The target is the bacterial UPF0235 protein DRQ25_13985, or possibly one domain of it: MRGENGILHLRIKVIPRAGITEVRGRMADNTVKIALNAPPSDGKANAELIKFLAGEFATRSSSVSILSGNSSRKKLIAIASYSKIPGWFREQVP

The starting binder is a nanobody: QVQLVESGGGLVQVGGSLRLSCVVSGSVSFDNLIGWYRQAPGKRREMVADILGNGRTFYAGSVKGRFTISRDNAKKTSYLQMNNVKPEDTGVYYCRLLSLNQYWGQGTQVTVSS

Folding the sequences together gives this model.
């Protein structure tokens, strides 16, 4: 069924302490760099990342999961129940 | 090892139809998106169509209404139905899988003749 096959997965590299939360590009290994307007502490940076992704994919925060890398700048993310796809997600890897 | 193999390319007359297929093999998730790009001689590779695991589609303006992308998740295959083809549709068509990594096929040639 579409819902089970509609979970998106992506790799993220976090850049903390930014002035604005935004996507900063895509690395050659398909890792998306995301600057976060949050201190690097796990709780605050992770909360900001989840909030940002939920907005970008038009889904609930509870539908955005950090599958690995909770304490790392490099994270594996799952996004379910999305109703929007940001343009940066579909862009070609350089 | 992940492979994307396109097939179905060839010579087609203006106004005709052609169906391309892309079969994905290997240990890779088919959940994110799969799509089709094309490259004409001397031009950059451009997006033609994308389809997500949930069935949502995107099309380049130049092909909207003429091309239809689809996917068969059980076969890990994407199809591109090309109808009412035009000379500007000539090029090498590449399948693209965007999973955790990006993967490309080797391409299949489509040549539209008058």
């Amino acid at each position: 069924m579409r819902g089970e096959n509609g979970i998106l997965h992506l790799r993220i590299k976090v850049i903390p302490r930014a002035g604005i939360t935004e996507v900063r590009g895509r690395m050659a290994d398909n890792t998306v760099k995301i600057a976060l307007n949050a201190p690097p502490s796990d709780g605050k940076a992770n909360a900001e990342l989840i909030k940002f992704l939920a907005g970008e994919f038009a889904t609930r925060s509870s539908s955005v999961s950090i599958l690995s890398g909770n304490s790392s700048r490099k994270k594996l993310i799952a996004i379910a129940s999305y109703s929007k796809i940001p343009g940066w997600f579909r862009e070609q890897v350089p | 090892q992940v492979q994307l193999v396109e097939s179905g390319g060839g010579l087609v007359q203006v106004g005709g139809s052609l169906r391309l297929s892309c079969v994905v093999s290997g240990s890779v998730s088919f959940d994110n998106l799969i799509g089709w790009y094309r490259q004409a001689p001397g031009k950059r590779r451009e997006m033609v169509a994308d389809i997500l695991g949930n069935g949502r589609t995107f099309y380049a303006g130049s092909v909207k209404g003429r091309f239809t992308i689809s996917r068969d998740n059980a076969k890990k295959t994407s199809y591109l139905q090309m109808n009412n083809v035009k000379p500007e549709d000539t090029g090498v068509y590449y399948c693209r899988l965007l999973s955790l990594n990006q993967y490309w096929g080797q391409g299949t040639q489509v040549t539209v003749s008058s």

Numbering runs sequentially along each chain, and mutations are always in the binder. The site spans a target strand (L8 to R11), a helical stretch (F89, R90) and nearby loops. The binder's CDR1 and CDR3 meet both strand and helix, while CDR2 reaches target Y82, I85 and R90. All structures and binding changes here are computed, and none has been checked by measurement.

We begin with L98Y/Q102F in CDR3. L98 only grazes the target, while Q102 hydrogen-bonds to the backbone of target V93. This mutant may well bind far less tightly than the starting design. Y98 packs on target F89 and R90, and F102 on R26, N30 and Q92, but phenylalanine cannot make the hydrogen bond and binder N32 loses its contacts. The added packing apparently does not compensate.

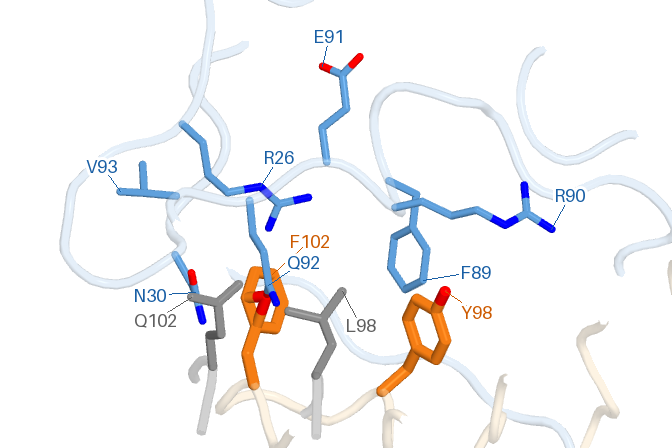
L98Y/Q102F near target F89, R90 and V93, with old side chains gray, new ones orange and target residues blue. Each close-up shows one of several predicted models, with close polar atoms joined by dashes; the text goes by what most predictions agree on, which may be fewer bonds.

N32F/G55T/L100R alters all three CDRs. N32 hydrogen-bonds to the backbone of target H9, G55 has no steady partner, and L100 packs on target H9, L10 and L76. Predicted binding is much weaker, and no reliable pose emerges. Arginine beside target R11 could be repelled, though the three effects cannot be separated.

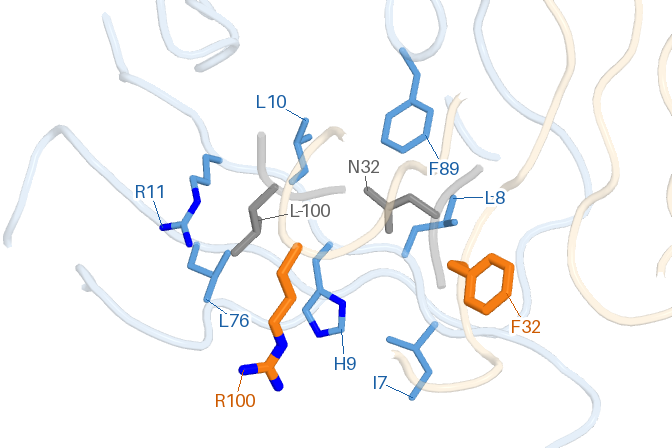
N32F and L100R near target H9, L10 and R11.

N32L/D50E changes that same asparagine and CDR2's D50, which forms a salt bridge with target R90. Expected affinity falls steeply, and the model cannot place the binder with confidence. Leucine has no hydrogen-bonding side chain, and glutamate keeps the charge but may be too long.

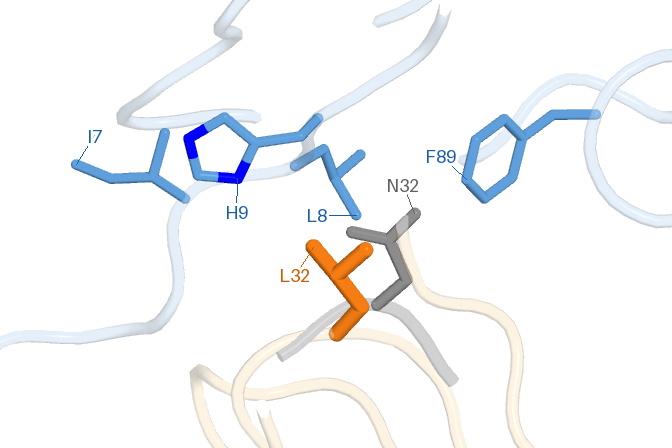
N32L near target L8, H9 and F89.

In L33I/G53S/F58W, CDR1's L33 starts against target R90, CDR2's G53 has no steady contact, and F58 lies on target I85 and R90. Together the changes increase predicted affinity, making this the best design so far. I33 adds target F89, S53 brushes G6, L8 and Y82, and W58 keeps both partners with a broader ring. Fuller nonpolar packing around the helix is a plausible reason, though no single mutation can be credited.

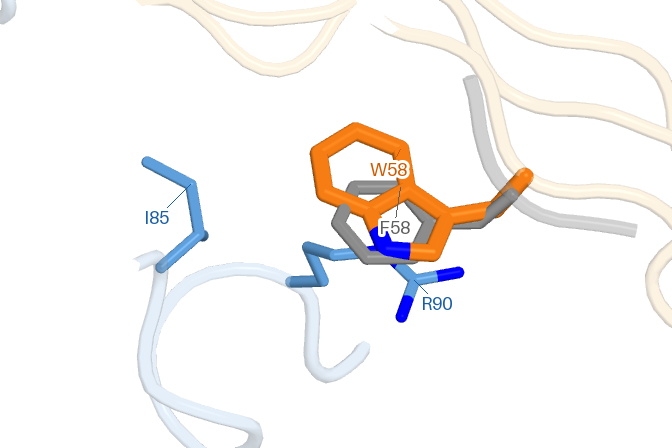
F58W beside target I85 and R90.

W58Y/L98F/L100R replaces two residues now touching target R90, plus the leucine on the strand. It seems, from the modelling, to be strongly unfavorable to binding. The pose shifts: Y58 loses target I85, F98 trades R90 for F89, and R100 hydrogen-bonds to H9 but leaves L10 and L76. Lost nonpolar contact may outweigh the new bond.

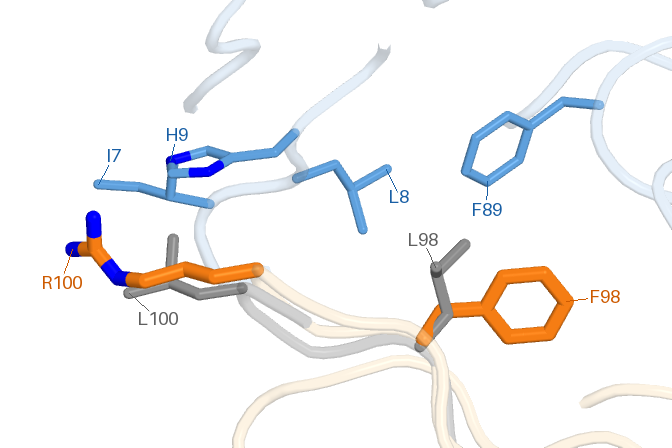
L98F and L100R near target H9 and F89, with the old binder overlaid on the new pose.

N54G/L98F pairs a CDR2 residue that skims target Y82 with the leucine on target R90. The mutant is predicted to bind far less tightly than the best design so far. F98 again moves to target F89, G54 barely reaches G3, and binder D31 and N32 lose their bonds to target H9. A ring at 98 may nudge the binder out of position.

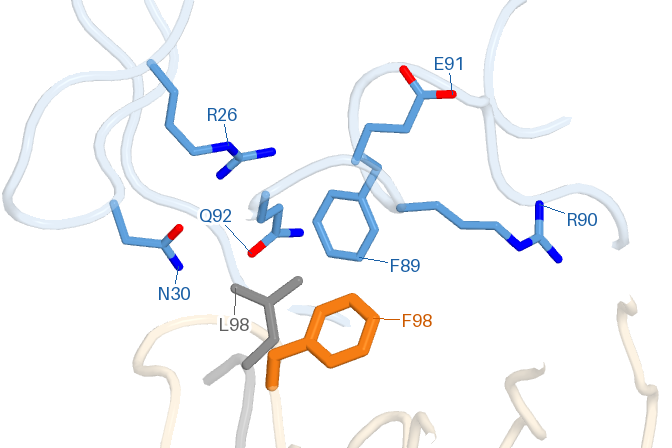
L98F near target F89 and R90.

In N32S/S53L, N32 starts on target H9 and F89, and S53 lightly touches G6, L8 and Y82. Computed binding is much weaker. The pose moves, and neither new residue finds a steady partner. Serine may be too short to stand in for asparagine, and leucine awkward at 53.

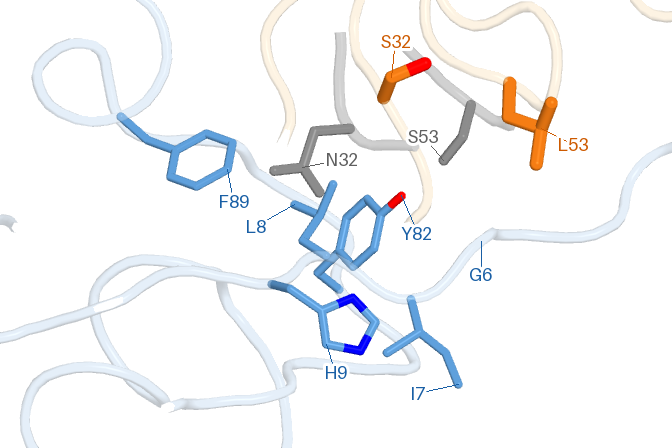
N32S/S53L near target L8, H9, Y82 and F89.

N54I/R56G/R96K involves the light contact with target Y82 and two arginines, R56 in CDR2 and R96 in CDR3, bonded to the backbone of target S83 and R90 respectively. Predicted affinity drops sharply, with no dependable pose. Glycine removes one bonding side chain, and lysine may not reproduce the other's geometry.

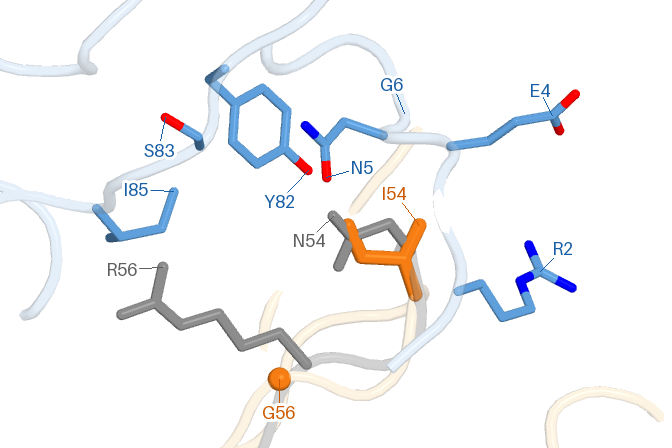
N54I and R56G near target Y82, S83 and I85.

N32G/L100F changes two residues that meet target H9. The pair greatly decreases expected affinity and leaves the placement uncertain. Glycine gives up the side-chain hydrogen bond, while phenylalanine may crowd the strand.

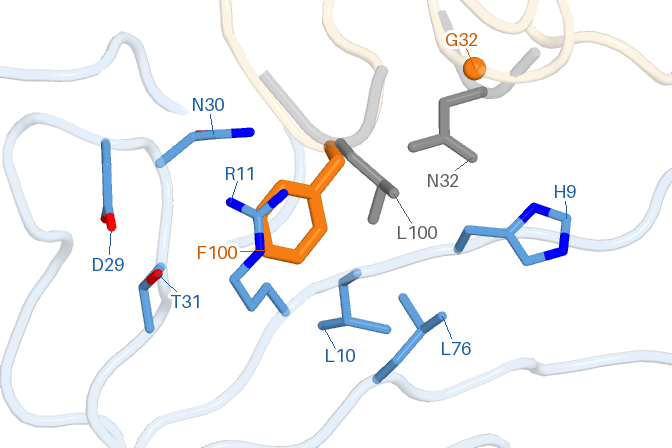
L100F in N32G/L100F, overlaid on the earlier pose near target H9, L10 and L76.

N32S/L100D revisits those two contacts with target H9. It appears highly unfavorable to predicted binding, again without a trustworthy pose. Aspartate might seem suited to nearby target R11, but burying a charge against L10 and L76 could be costly.

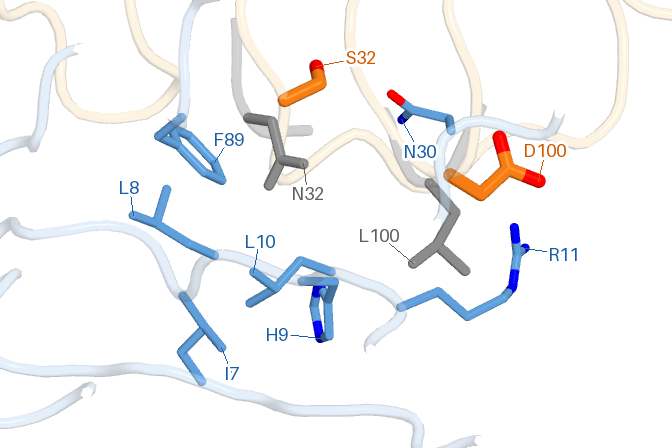
N32S/L100D overlaid on the earlier pose near target H9, L10 and R11.

I33T/N54R replaces the isoleucine on target F89 and R90 and the asparagine near Y82. This mutant may well bind far less tightly, and no convincing complex forms. Threonine keeps isoleucine's branching but offers less nonpolar surface, which may matter here, although R54 could also be responsible.

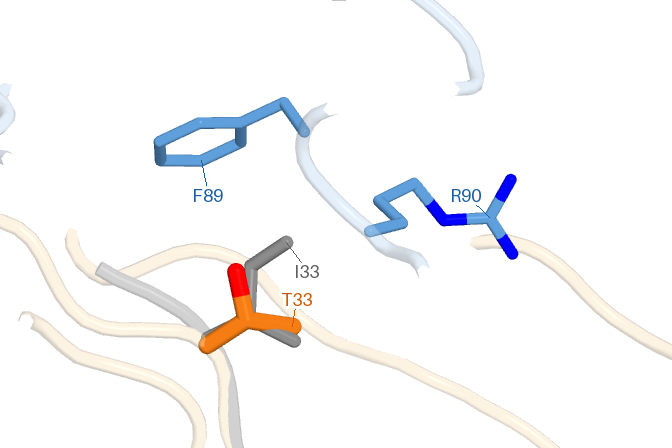
I33T overlaid on the earlier pose beside target F89 and R90.

In R56N/S99T, R56 starts bonded to the backbone of target S83, and CDR3's S99 bonds through its own backbone to target N30. Modelled binding is weaker, though less drastically than in the preceding mutant. N56 has no steady partner, and T99 only grazes target H9 and N30. Losing both hydrogen bonds probably contributes.

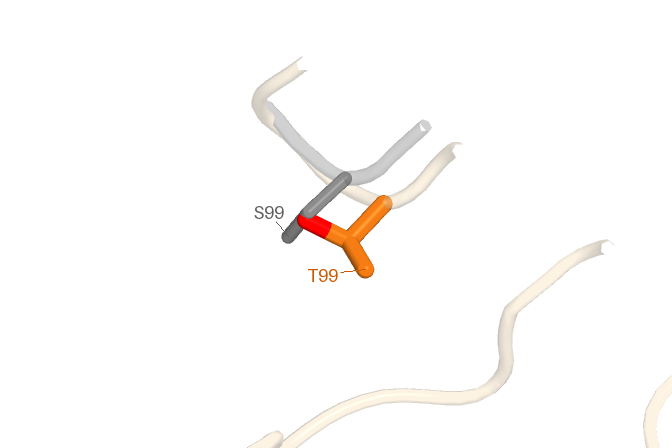
S99T, with no target residue close enough to draw.

N32L/I33L/N101G alters CDR1's contacts with target H9, F89 and R90, and CDR3's hydrogen bond to target R11. Predicted affinity is much reduced. L32 makes no steady contact, L33 keeps only target R90, and G101 barely meets N30. The likely cost is two hydrogen bonds and the packing on F89.

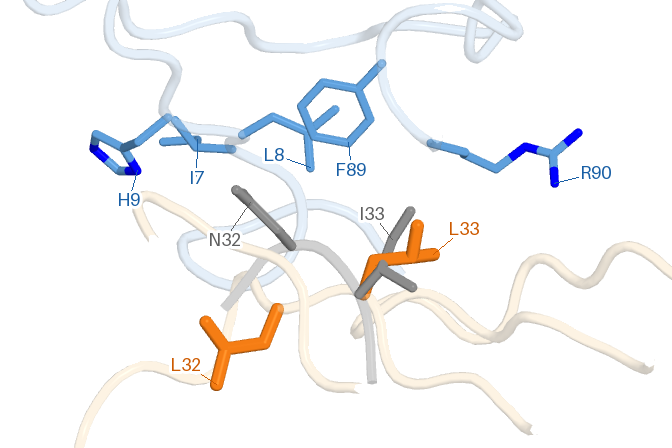
N32L and I33L near target H9, F89 and R90.

D50G/L52F/L100I involves the salt bridge to target R90, CDR2's packing on target L8, Y82 and I85, and the leucine on the strand. The changes sharply decrease computed affinity, and the pose is unresolved. Removing the acid is one suspect, and extra bulk at 52 is another.

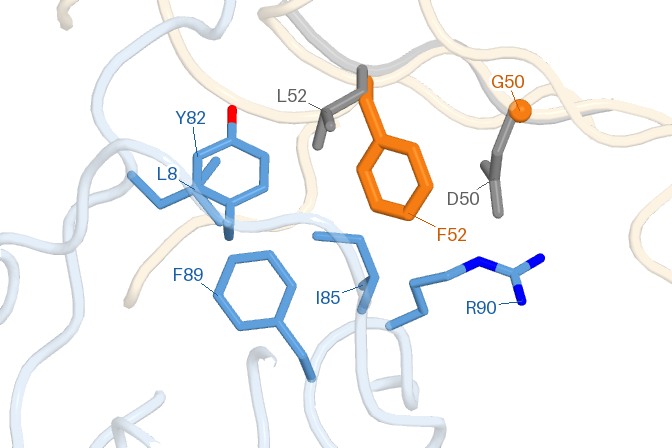
D50G and L52F overlaid on the earlier pose near target Y82, I85 and R90.

In S53R/L100W, S53 starts loosely against target G6, L8 and Y82, and L100 against H9, L10 and L76. The combination looks very unfavorable in the prediction, which gives no settled pose. Both replacements are larger and may not fit.

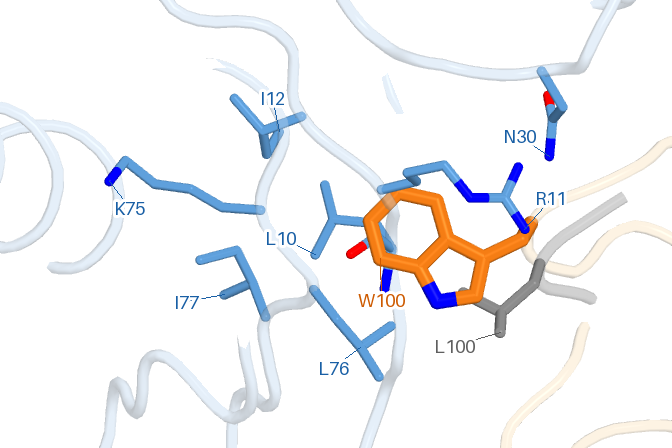
L100W overlaid on the earlier pose near target L10, R11 and L76.

W58Y/R96W/L98W changes three residues that contact target R90. This mutant is expected to bind far less tightly, and its position cannot be established. Two tryptophans may overcrowd the area, and R96's backbone-binding guanidinium group is gone.

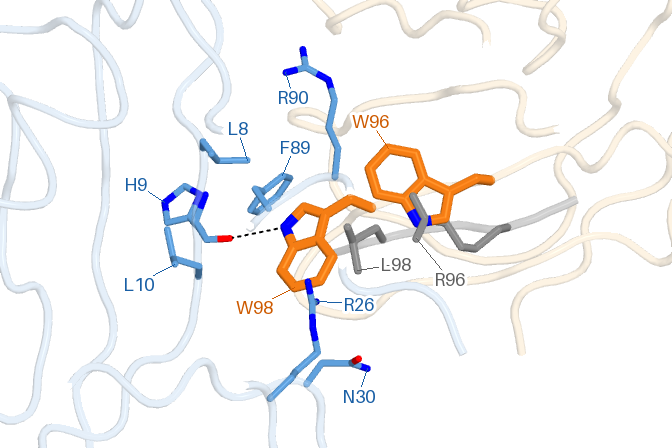
R96W and L98W near target F89 and R90.

L52A/L100A replaces the leucine on target L8, Y82 and I85 and the one on H9, L10 and L76. Predicted binding is stronger, and this becomes the best design so far. A52 barely meets target I85, while A100 packs on H9 and R11 and keeps its backbone bond to N30. The pose shifts: binder N32 leaves target H9 and F89, but binder F30 gains H9 and D31 gains G3 and G6. The smaller side chains may let CDR1 settle along the target's N-terminal segment, though neither alanine is tested alone.

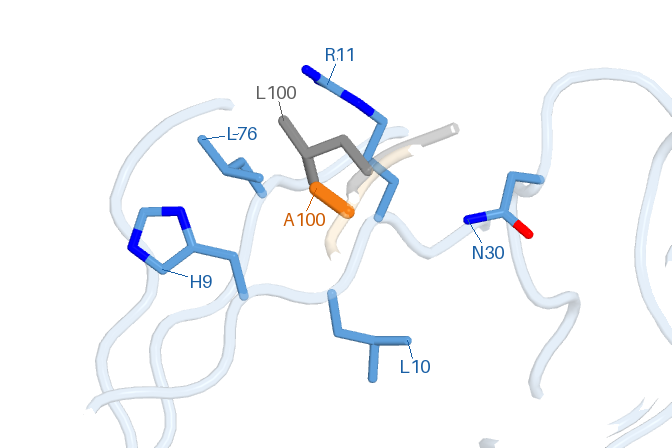
L100A near target H9, R11 and N30.

In S29A/F30K/L98V, CDR1's S29 starts with a backbone bond to target E4, F30 packs on target I7 and H9, and L98 on target F89 and R90. Expected affinity falls heavily, with no credible pose. Lysine probably replaces the ring's packing poorly, and valine may fall short of the helix.

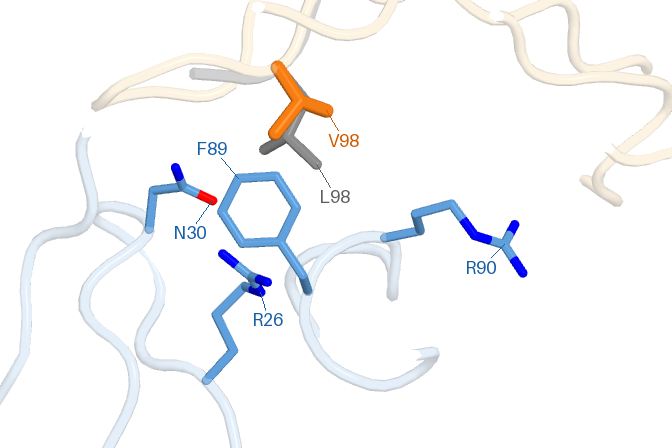
L98V overlaid on the earlier pose near target F89 and R90.

The best design overall carries L33I/L52A/G53S/F58W/L100A and has a confidently modelled interface: QVQLVESGGGLVQVGGSLRLSCVVSGSVSFDNIIGWYRQAPGKRREMVADIASNGRTWYAGSVKGRFTISRDNAKKTSYLQMNNVKPEDTGVYYCRLLSANQYWGQGTQVTVSS

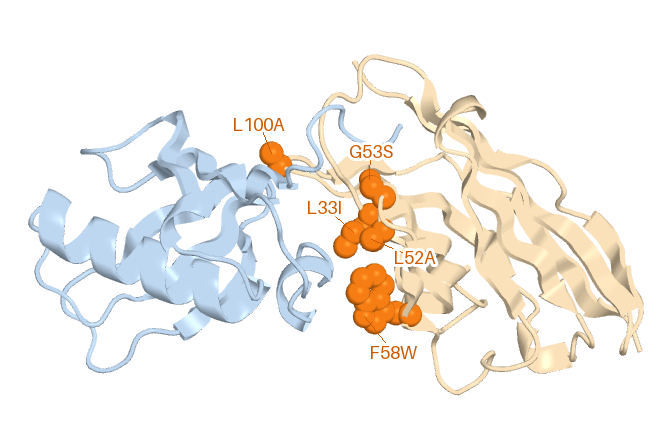
The final complex, target pale blue and binder pale orange, with side chains that differ from the start as orange spheres.

The predictions favor surrounding target I85, F89 and R90 with nonpolar side chains: I33, W58 and L98 on the binder. Target R90 also takes a salt bridge from D50 and a backbone hydrogen bond from R96. Along the strand, they favor the binder's aromatic F30 on target I7 and H9, and polar N101 bonded to target R11, with alanines at binder 52 and 100.

In this pose, binder D31 hydrogen-bonds to target G3, I7 and Y82, and N32 bonds to target M1, so N32's original link to H9 appears dispensable. Several binder residues pack on M1, which deserves caution if the real chain extends further.

The predictions discourage aromatic rings at binder 98, bulky or charged residues at 100, and replacing N32, D50, R56 or R96. Every mutant carries several mutations, so these preferences are inferred from combinations.